The starting design was a 112-residue nanobody modelled against HxsD, a His-Xaa-Ser system protein from Chryseobacterium. It lay along a target helix and reached onto the neighbouring strands. All structures and binding outcomes here were computed, not measured.

Target sequence, possibly one domain of the protein: MEVIDFESKSWFFLSNDKDYYIDVNCSFSFVGFNMLIQLNTSELNEYQNLGRDYLNSLVKNIQQYALSNYNDRNIKVDVERLANEAIIKFLEESYK

Starting nanobody: EVQLVESGGGLVQAGGSLRLSCVASGISLNVQLLAWYRQPPGNERDWVATIYGSSAVYADSVKGRFTVSRDNAKNTLYLQMNSLEPEDTATYYCWDWWDRIWGQGTLVTVSS

Folding the sequences together gives this model.
Amino acid sequence: MEVIDFESKSWFFLSNDKDYYIDVNCSFSFVGFNMLIQLNTSELNEYQNLGRDYLNSLVKNIQQYALSNYNDRNIKVDVERLANEAIIKFLEESYK
Amino acid sequence: EVQLVESGGGLVQAGGSLRLSCVASGISLNVQLLAWYRQPPGNERDWVATIYGSSAVYADSVKGRFTVSRDNAKNTLYLQMNSLEPEDTATYYCWDWWDRIWGQGTLVTVSS
């Protein structure tokens, strides 16, 4: 699991082998939380065509519809832990 | 804007325990990625631990002795320090990765 791109205060984009994930900074009623989503085939195809522009569009949609449309896709098990640890390591290495 | 205020530092004997608090104020929807750093006297700031979501990662020097936790309802980050050693003497700082701000620090002195 590695961080391959990010946007400050907004998202981290990660890969693990052939799987791609986006960790999105979300909010509800002024309470912040993160949401980890694995890109499906359609989303990955859009990313391959449009790059970061697509990720920014996907993130806006996730942020707007987090609890209504994306809550069931929010990863909460071992993959979440691996992604969070990868993000922490990425930030610690970049700080130095 | 986010402001971080550490508290709970003091003088403690080796082998003792302390719990530090870092209260985030100015309520930021983005305060989810917080860390503890420490600066020993005359030295650079060293990373201690980082919490993100439900995950925490620790420096090797504190693993098994220090535990980070967060109370989201109180916007508070905690550092439970057990089995303290004189080498743990430092000013402890809270760091917010998103807003890139430091707290003022709280001094911990561990005597032998």
């Amino acid at each position: 699991m590695e961080v391959i791109d990010f946007e400050s205060k907004s998202w981290f984009f990660l890969s693990n082998d052939k799987d791609y994930y986006i960790d999105v900074n979300c909010s509800f009623s002024f309470v912040g939380f993160n949401m980890l989503i694995q890109l499906n085939t359609s989303e990955l195809n859009e990313y391959q065509n449009l790059g970061r522009d697509y990720l920014n569009s996907l993130v806006k949609n996730i942020q707007q519809y987090a609890l209504s449309n994306y809550n069931d896709r929010n990863i909460k098990v071992d993959v979440e832990r691996l992604a969070n640890e990868a993000i922490i390591k990425f930030l610690e290495e970049s700080y130095k | 804007e986010v402001q971080l205020v550490e508290s709970g530092g003091g003088l403690v004997q080796a082998g003792g325990s302390l719990r530090l608090s870092c209260v985030a104020s100015g309520i930021s929807l983005n305060v989810q990625l917080l860390a503890w750093y420490r600066q020993p006297p005359g030295n650079e700031r060293d990373w201690v631990a980082t919490i993100y979501g439900s995950s925490a990662v620790y420096a090797d020097s504190v693993k098994g002795r220090f535990t980070v936790s967060r109370d989201n309802a109180k916007n508070t980050l905690y550092l439970q320090m057990n089995s303290l050693e004189p080498e743990d003497t430092a000013t402890y700082y809270c760091w917010d990765w998103w807003d890139r701000i430091w707290g003022q620090g709280t001094l911990v002195t561990v005597s032998s």

Numbering runs sequentially along each chain, without an antibody scheme. In the binder's CDR2 loop, Tyr52 hydrogen-bonded to target Asp23 and rested against Ile87 and Ile88. In CDR3, Trp97 covered the helix's far end, Trp98 lay over target Ser8, Lys9 and Phe12, and Asp99 formed a salt bridge with that lysine. CDR1 supplied hydrogen bonds to the strands.

## Candidate 1

Leu29→Tyr with Tyr52→Phe greatly reduced predicted binding, and no reliable pose emerged. Phenylalanine lacks the hydroxyl that bonded to target Asp23, a plausible cost, although the larger ring in CDR1 may also have mattered.

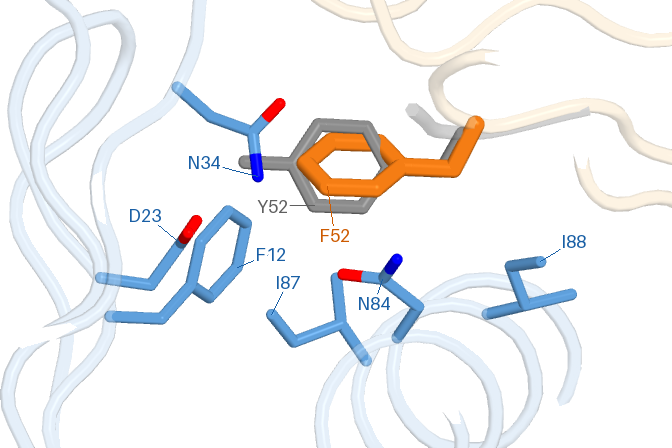
Tyr52→Phe overlaid on the parent's pose near target Asp23 and Ile88, with the old side chain gray, the new one orange and target residues blue. The close-ups each come from a single predicted structure, whose polar contacts are dashed; the description keeps to bonds found in a majority of the models.

## Candidate 2

Combining Leu33→Tyr and Tyr52→Ala gave a design inferior by the score. Alanine gave up target Asp23 and Ile87, but the new CDR1 tyrosine reached both, perhaps making up part of the loss.

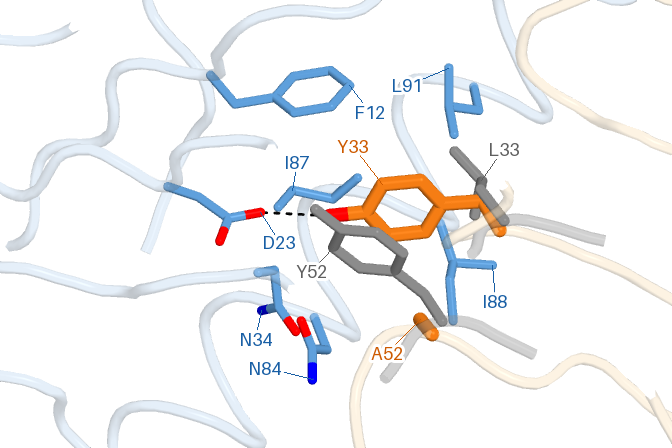
Tyr52→Ala and Leu33→Tyr beside target Phe12, Asp23 and Ile87.

## Candidate 3

With Leu29→Asp, Ser54→Gly and Trp98→Arg, the nanobody was predicted to bind more weakly. Arginine lost the tryptophan's contacts with target Ser8 and Phe12 and put a positive charge beside Lys9, probably a poor exchange. Binder Asn30 also lost its hydrogen bond.

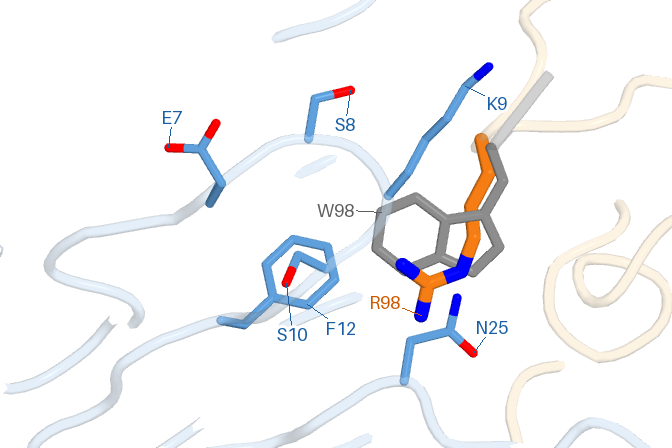
Trp98→Arg near target Ser8, Lys9 and Phe12.

## Candidate 4

Leu29→Val and Ser55→Asp reduced predicted binding. In CDR2, aspartate kept the hydrogen bond to target Asn84 but sat near Glu85, suggesting charge repulsion. Meanwhile, CDR1 lost its bonds to target Asn25 and Gly32.

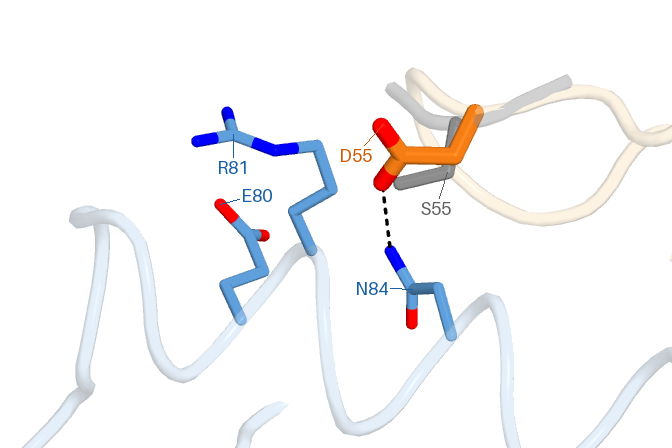
Ser55→Asp beside target Glu80, Arg81 and Asn84.

## Candidate 5

The trio Gln32→Val, Gly53→Asp and Asp99→Thr was far inferior by the score. The edits removed side chains that had bonded to the target's Gly32 backbone and Lys9, but without a dependable pose the cause remained unclear.

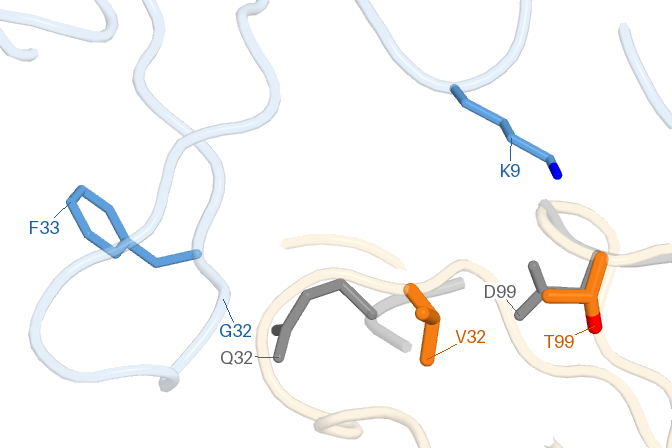
Gln32→Val and Asp99→Thr overlaid on the parent's pose near target Lys9, Gly32 and Phe33.

## Candidate 6

After Leu29→Asn, Tyr52→Leu and Ser54→Asp, predicted binding fell sharply, and the nanobody could not be placed with confidence. Leucine cannot reproduce tyrosine's bond to target Asp23, and an aspartate near target Glu80 may have added repulsion.

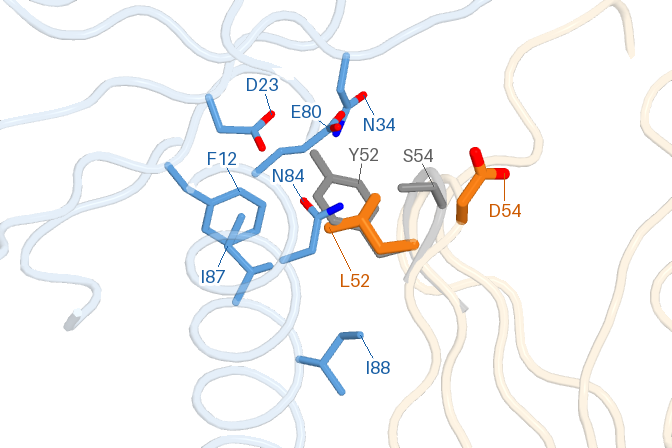
Tyr52→Leu and Ser54→Asp with target Asp23, Glu80 and Asn84.

## Candidate 7

Gly53→Asn, Ser54→Lys and Ser55→Asn left predicted binding essentially unchanged. Both CDR2 asparagines hydrogen-bonded to target Asn84, as Ser55 had, and the lysine gained a salt bridge with target Glu80. These polar contacts may only have repaid the cost of shedding water. The starting design remained the parent.

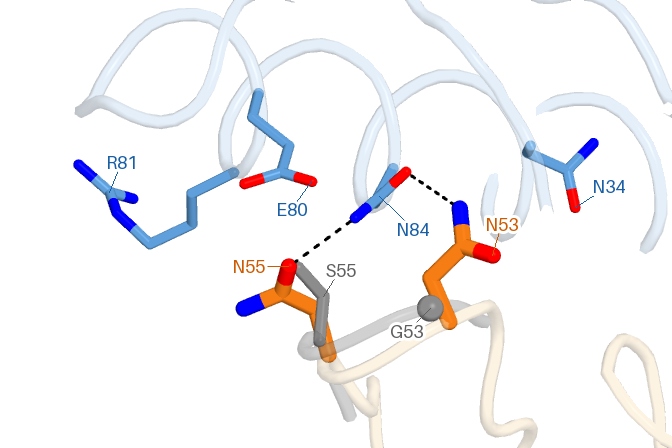
Ser55→Asn and Gly53→Asn around target Asn34, Arg81 and Asn84.

## Candidate 8

A design carrying Thr50→Ser, Ser55→Glu and Asp99→Ser was predicted to bind much more weakly. Its pose was uncertain. Possible costs included less contact with target Ile88, an acid near Glu85 and the missing charge partner for Lys9.

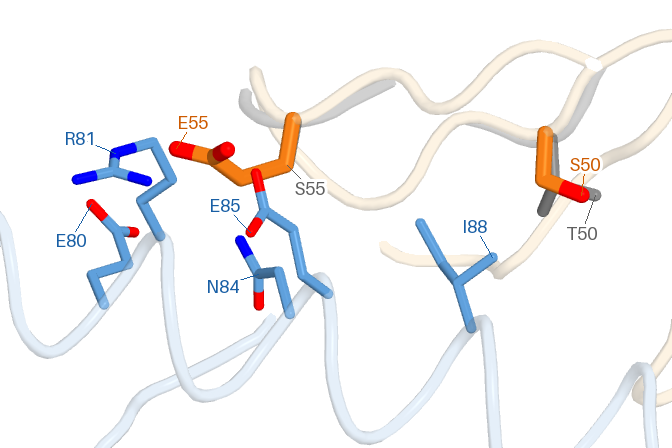
Ser55→Glu and Thr50→Ser overlaid on the parent's pose near target Asn84, Glu85 and Ile88.

## Candidate 9

Asn30→Tyr, Leu33→Ile and Ser54→Gly improved predicted binding. Position 30 traded a hydrogen bond with target Asn25 for packing against Lys9, whose long carbon chain suits an aromatic ring. Ile33 kept target Leu91 and added Phe12, while Gly54 made no lasting contact.

Binder Gln32 lost its contacts as Val31 settled against target Phe33. Better nonpolar packing may explain the gain, though no single edit could be credited. All three passed into the new parent.

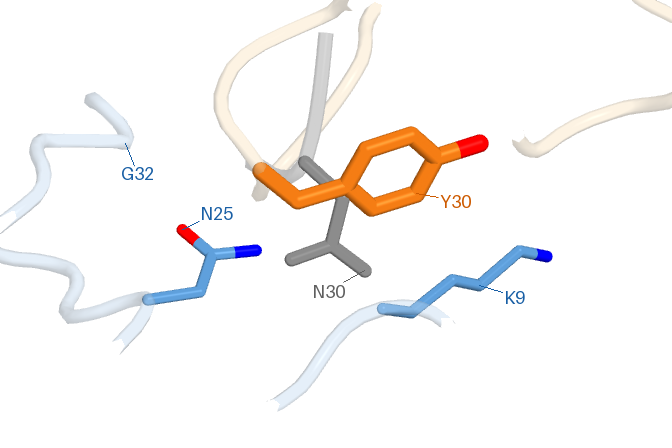
Asn30→Tyr near target Lys9, Asn25 and Gly32.

## Candidate 10

Val31→Ser with Trp97→Tyr was far inferior to this parent by the score. Serine only grazed target Phe33, where valine had packed. The smaller ring at 97 kept target Leu91 and Tyr95 but lost Lys96 and Glu92. That glutamate also lost its hydrogen bonds from binder Tyr37 and Thr50, suggesting an interdependent network.

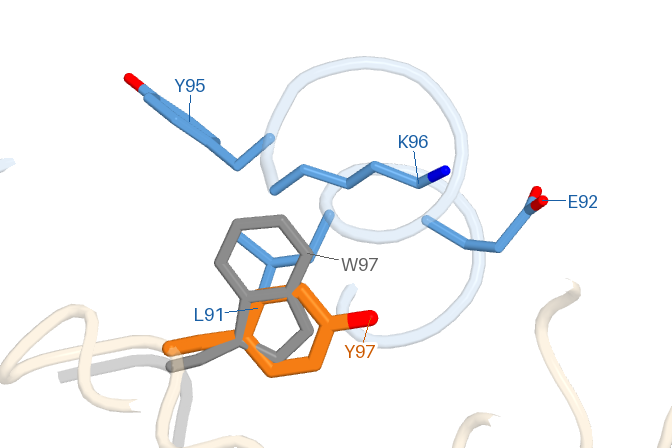
Trp97→Tyr against target Leu91, Glu92, Tyr95 and Lys96.

## Candidate 11

Together, Val57→Glu, Trp98→His and Arg100→Met strongly reduced predicted binding. Valine had rested against target Glu85, Ile88 and Lys89; glutamate held only Ile88 and brought like charge near Glu85. Histidine kept target Lys9 but lost Phe6, Ser8 and Phe12. Methionine's closer contact with target Tyr95 apparently could not compensate.

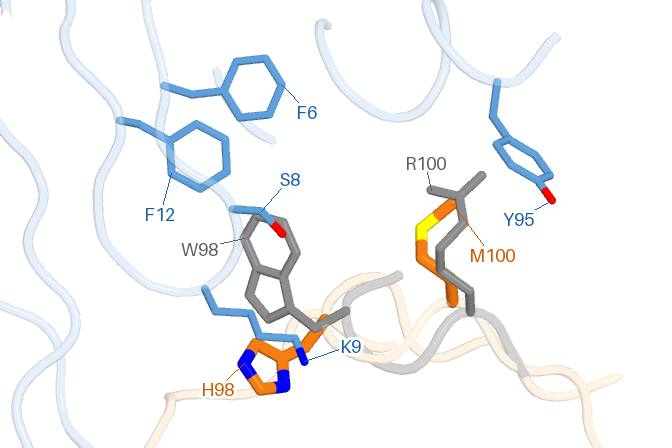
Trp98→His and Arg100→Met with target Lys9, Phe12 and Tyr95.

## Candidate 12

With Ile33→Leu and Val57→Thr, the design was predicted to bind far more weakly. Leucine touched the same residues as isoleucine, while threonine lost target Glu85 and Lys89. Binder Tyr37, Trp47 and Thr50 also lost interactions with target Glu92, so these modest edits may have shifted the fit along the helix.

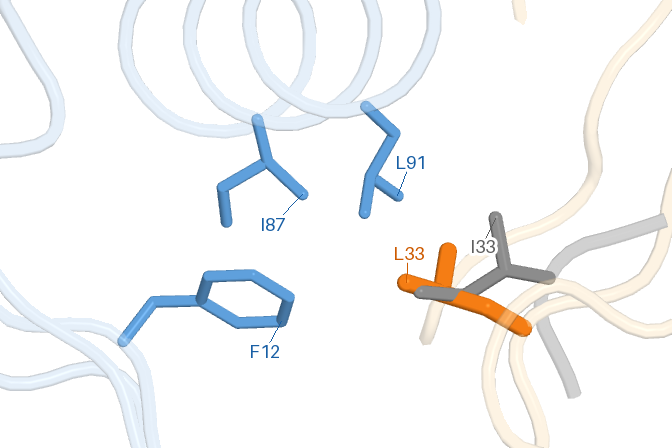
Ile33→Leu beside target Phe12, Ile87 and Leu91.

## Candidate 13

Tyr52→Phe plus Trp97→Arg proved far inferior by the score and yielded no trustworthy pose. The pair removed both the hydroxyl bonded to target Asp23 and the broad ring on the helix; either loss could have been responsible.

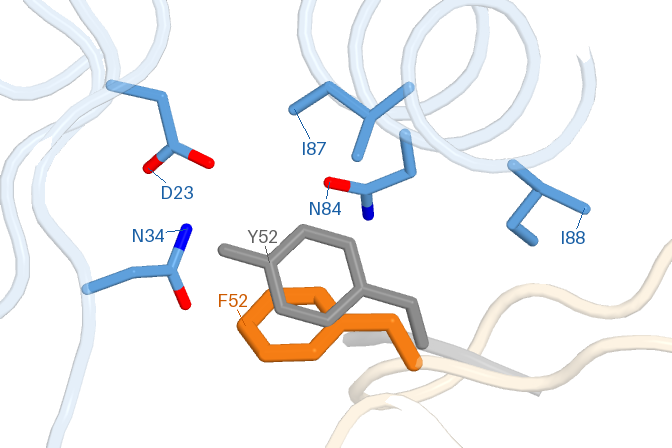
Tyr52→Phe overlaid on the parent's pose near target Asp23, Ile87 and Ile88.

## Candidate 14

With Gly53→Leu and Asp99→Glu, the nanobody was predicted to bind more tightly. Glycine had offered a backbone hydrogen bond to target Asn84, whereas leucine nestled against both Asn34 and Asn84. Glutamate merely brushed target Lys9, giving up the salt bridge. The added packing plausibly outweighed that loss, though the edits were not tested separately. Both were carried into the new parent.

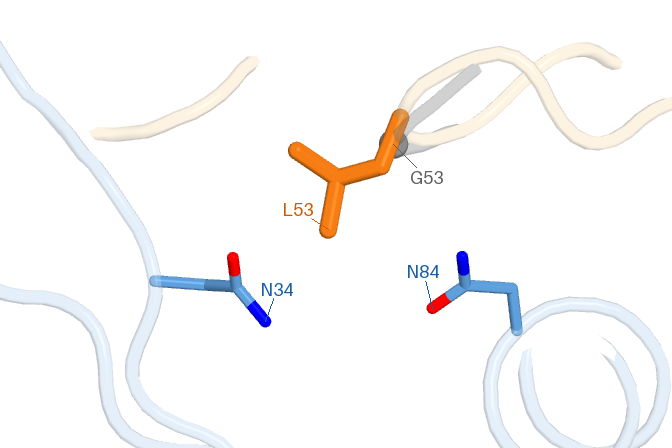
Gly53→Leu beside target Asn34 and Asn84.

## Candidate 15

Leu29→Ile, Tyr30→Ser and Val31→Thr reduced predicted binding. Isoleucine lost touch with target Phe30, and serine lost the ring's contact with Lys9. Threonine stayed on target Phe33 and added Gly32, but its backbone bond to Asn25 disappeared. CDR1 seemed less well seated overall.

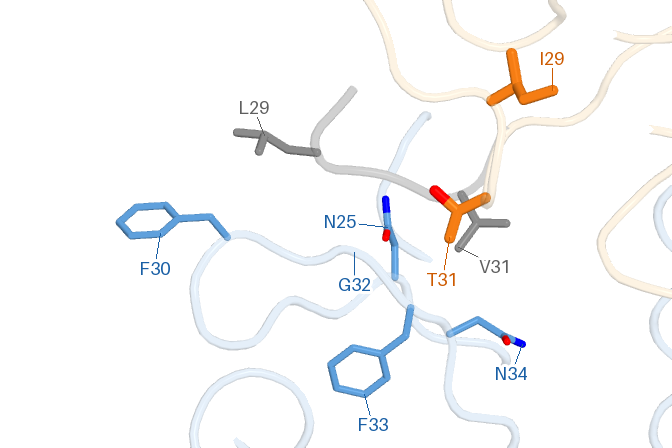
Val31→Thr and Leu29→Ile near target Asn25, Phe30 and Phe33.

## Candidate 16

Pairing Val57→Asn with Glu99→Val greatly reduced predicted binding and left the pose unresolved. Glu99 had made little contact, so losing valine from its seat on the target helix seemed the likelier cause.

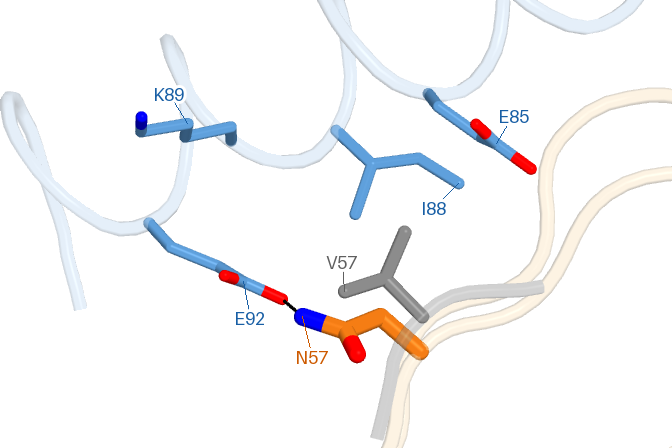
Val57→Asn near target Glu85, Ile88 and Lys89.

## What the predictions favor

Candidate 14 was the best design, far superior to the start by the score. It carried Asn30→Tyr, Leu33→Ile, Gly53→Leu, Ser54→Gly and Asp99→Glu.

Final nanobody: EVQLVESGGGLVQAGGSLRLSCVASGISLYVQILAWYRQPPGNERDWVATIYLGSAVYADSVKGRFTVSRDNAKNTLYLQMNSLEPEDTATYYCWDWWERIWGQGTLVTVSS

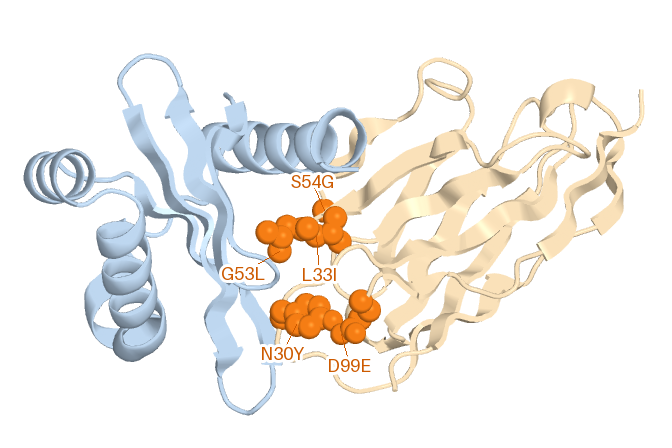
The final complex, with the target pale blue, the binder pale orange and side chains that differ from the start as orange spheres.

Because edits always came in groups, preferences at single positions are inferences. The predictions favor three aromatic anchors on the binder: Tyr52, with its hydroxyl on target Asp23; Trp97, on target Leu91, Glu92 and Tyr95; and Trp98, over target Lys9 and Phe12. They also favor keeping the hydrogen bonds from binder Tyr37 and Thr50 to target Glu92.

Around these anchors, the favored binder has close packing from Tyr30, Val31, Ile33, Leu53 and Val57, and a neutral hydrogen-bonding residue at 55. Salt bridges appear less important. The predictions argue against replacing the aromatic anchors, making position 31 or 57 polar, or adding acidic side chains to CDR2, which faces the glutamates of the target helix.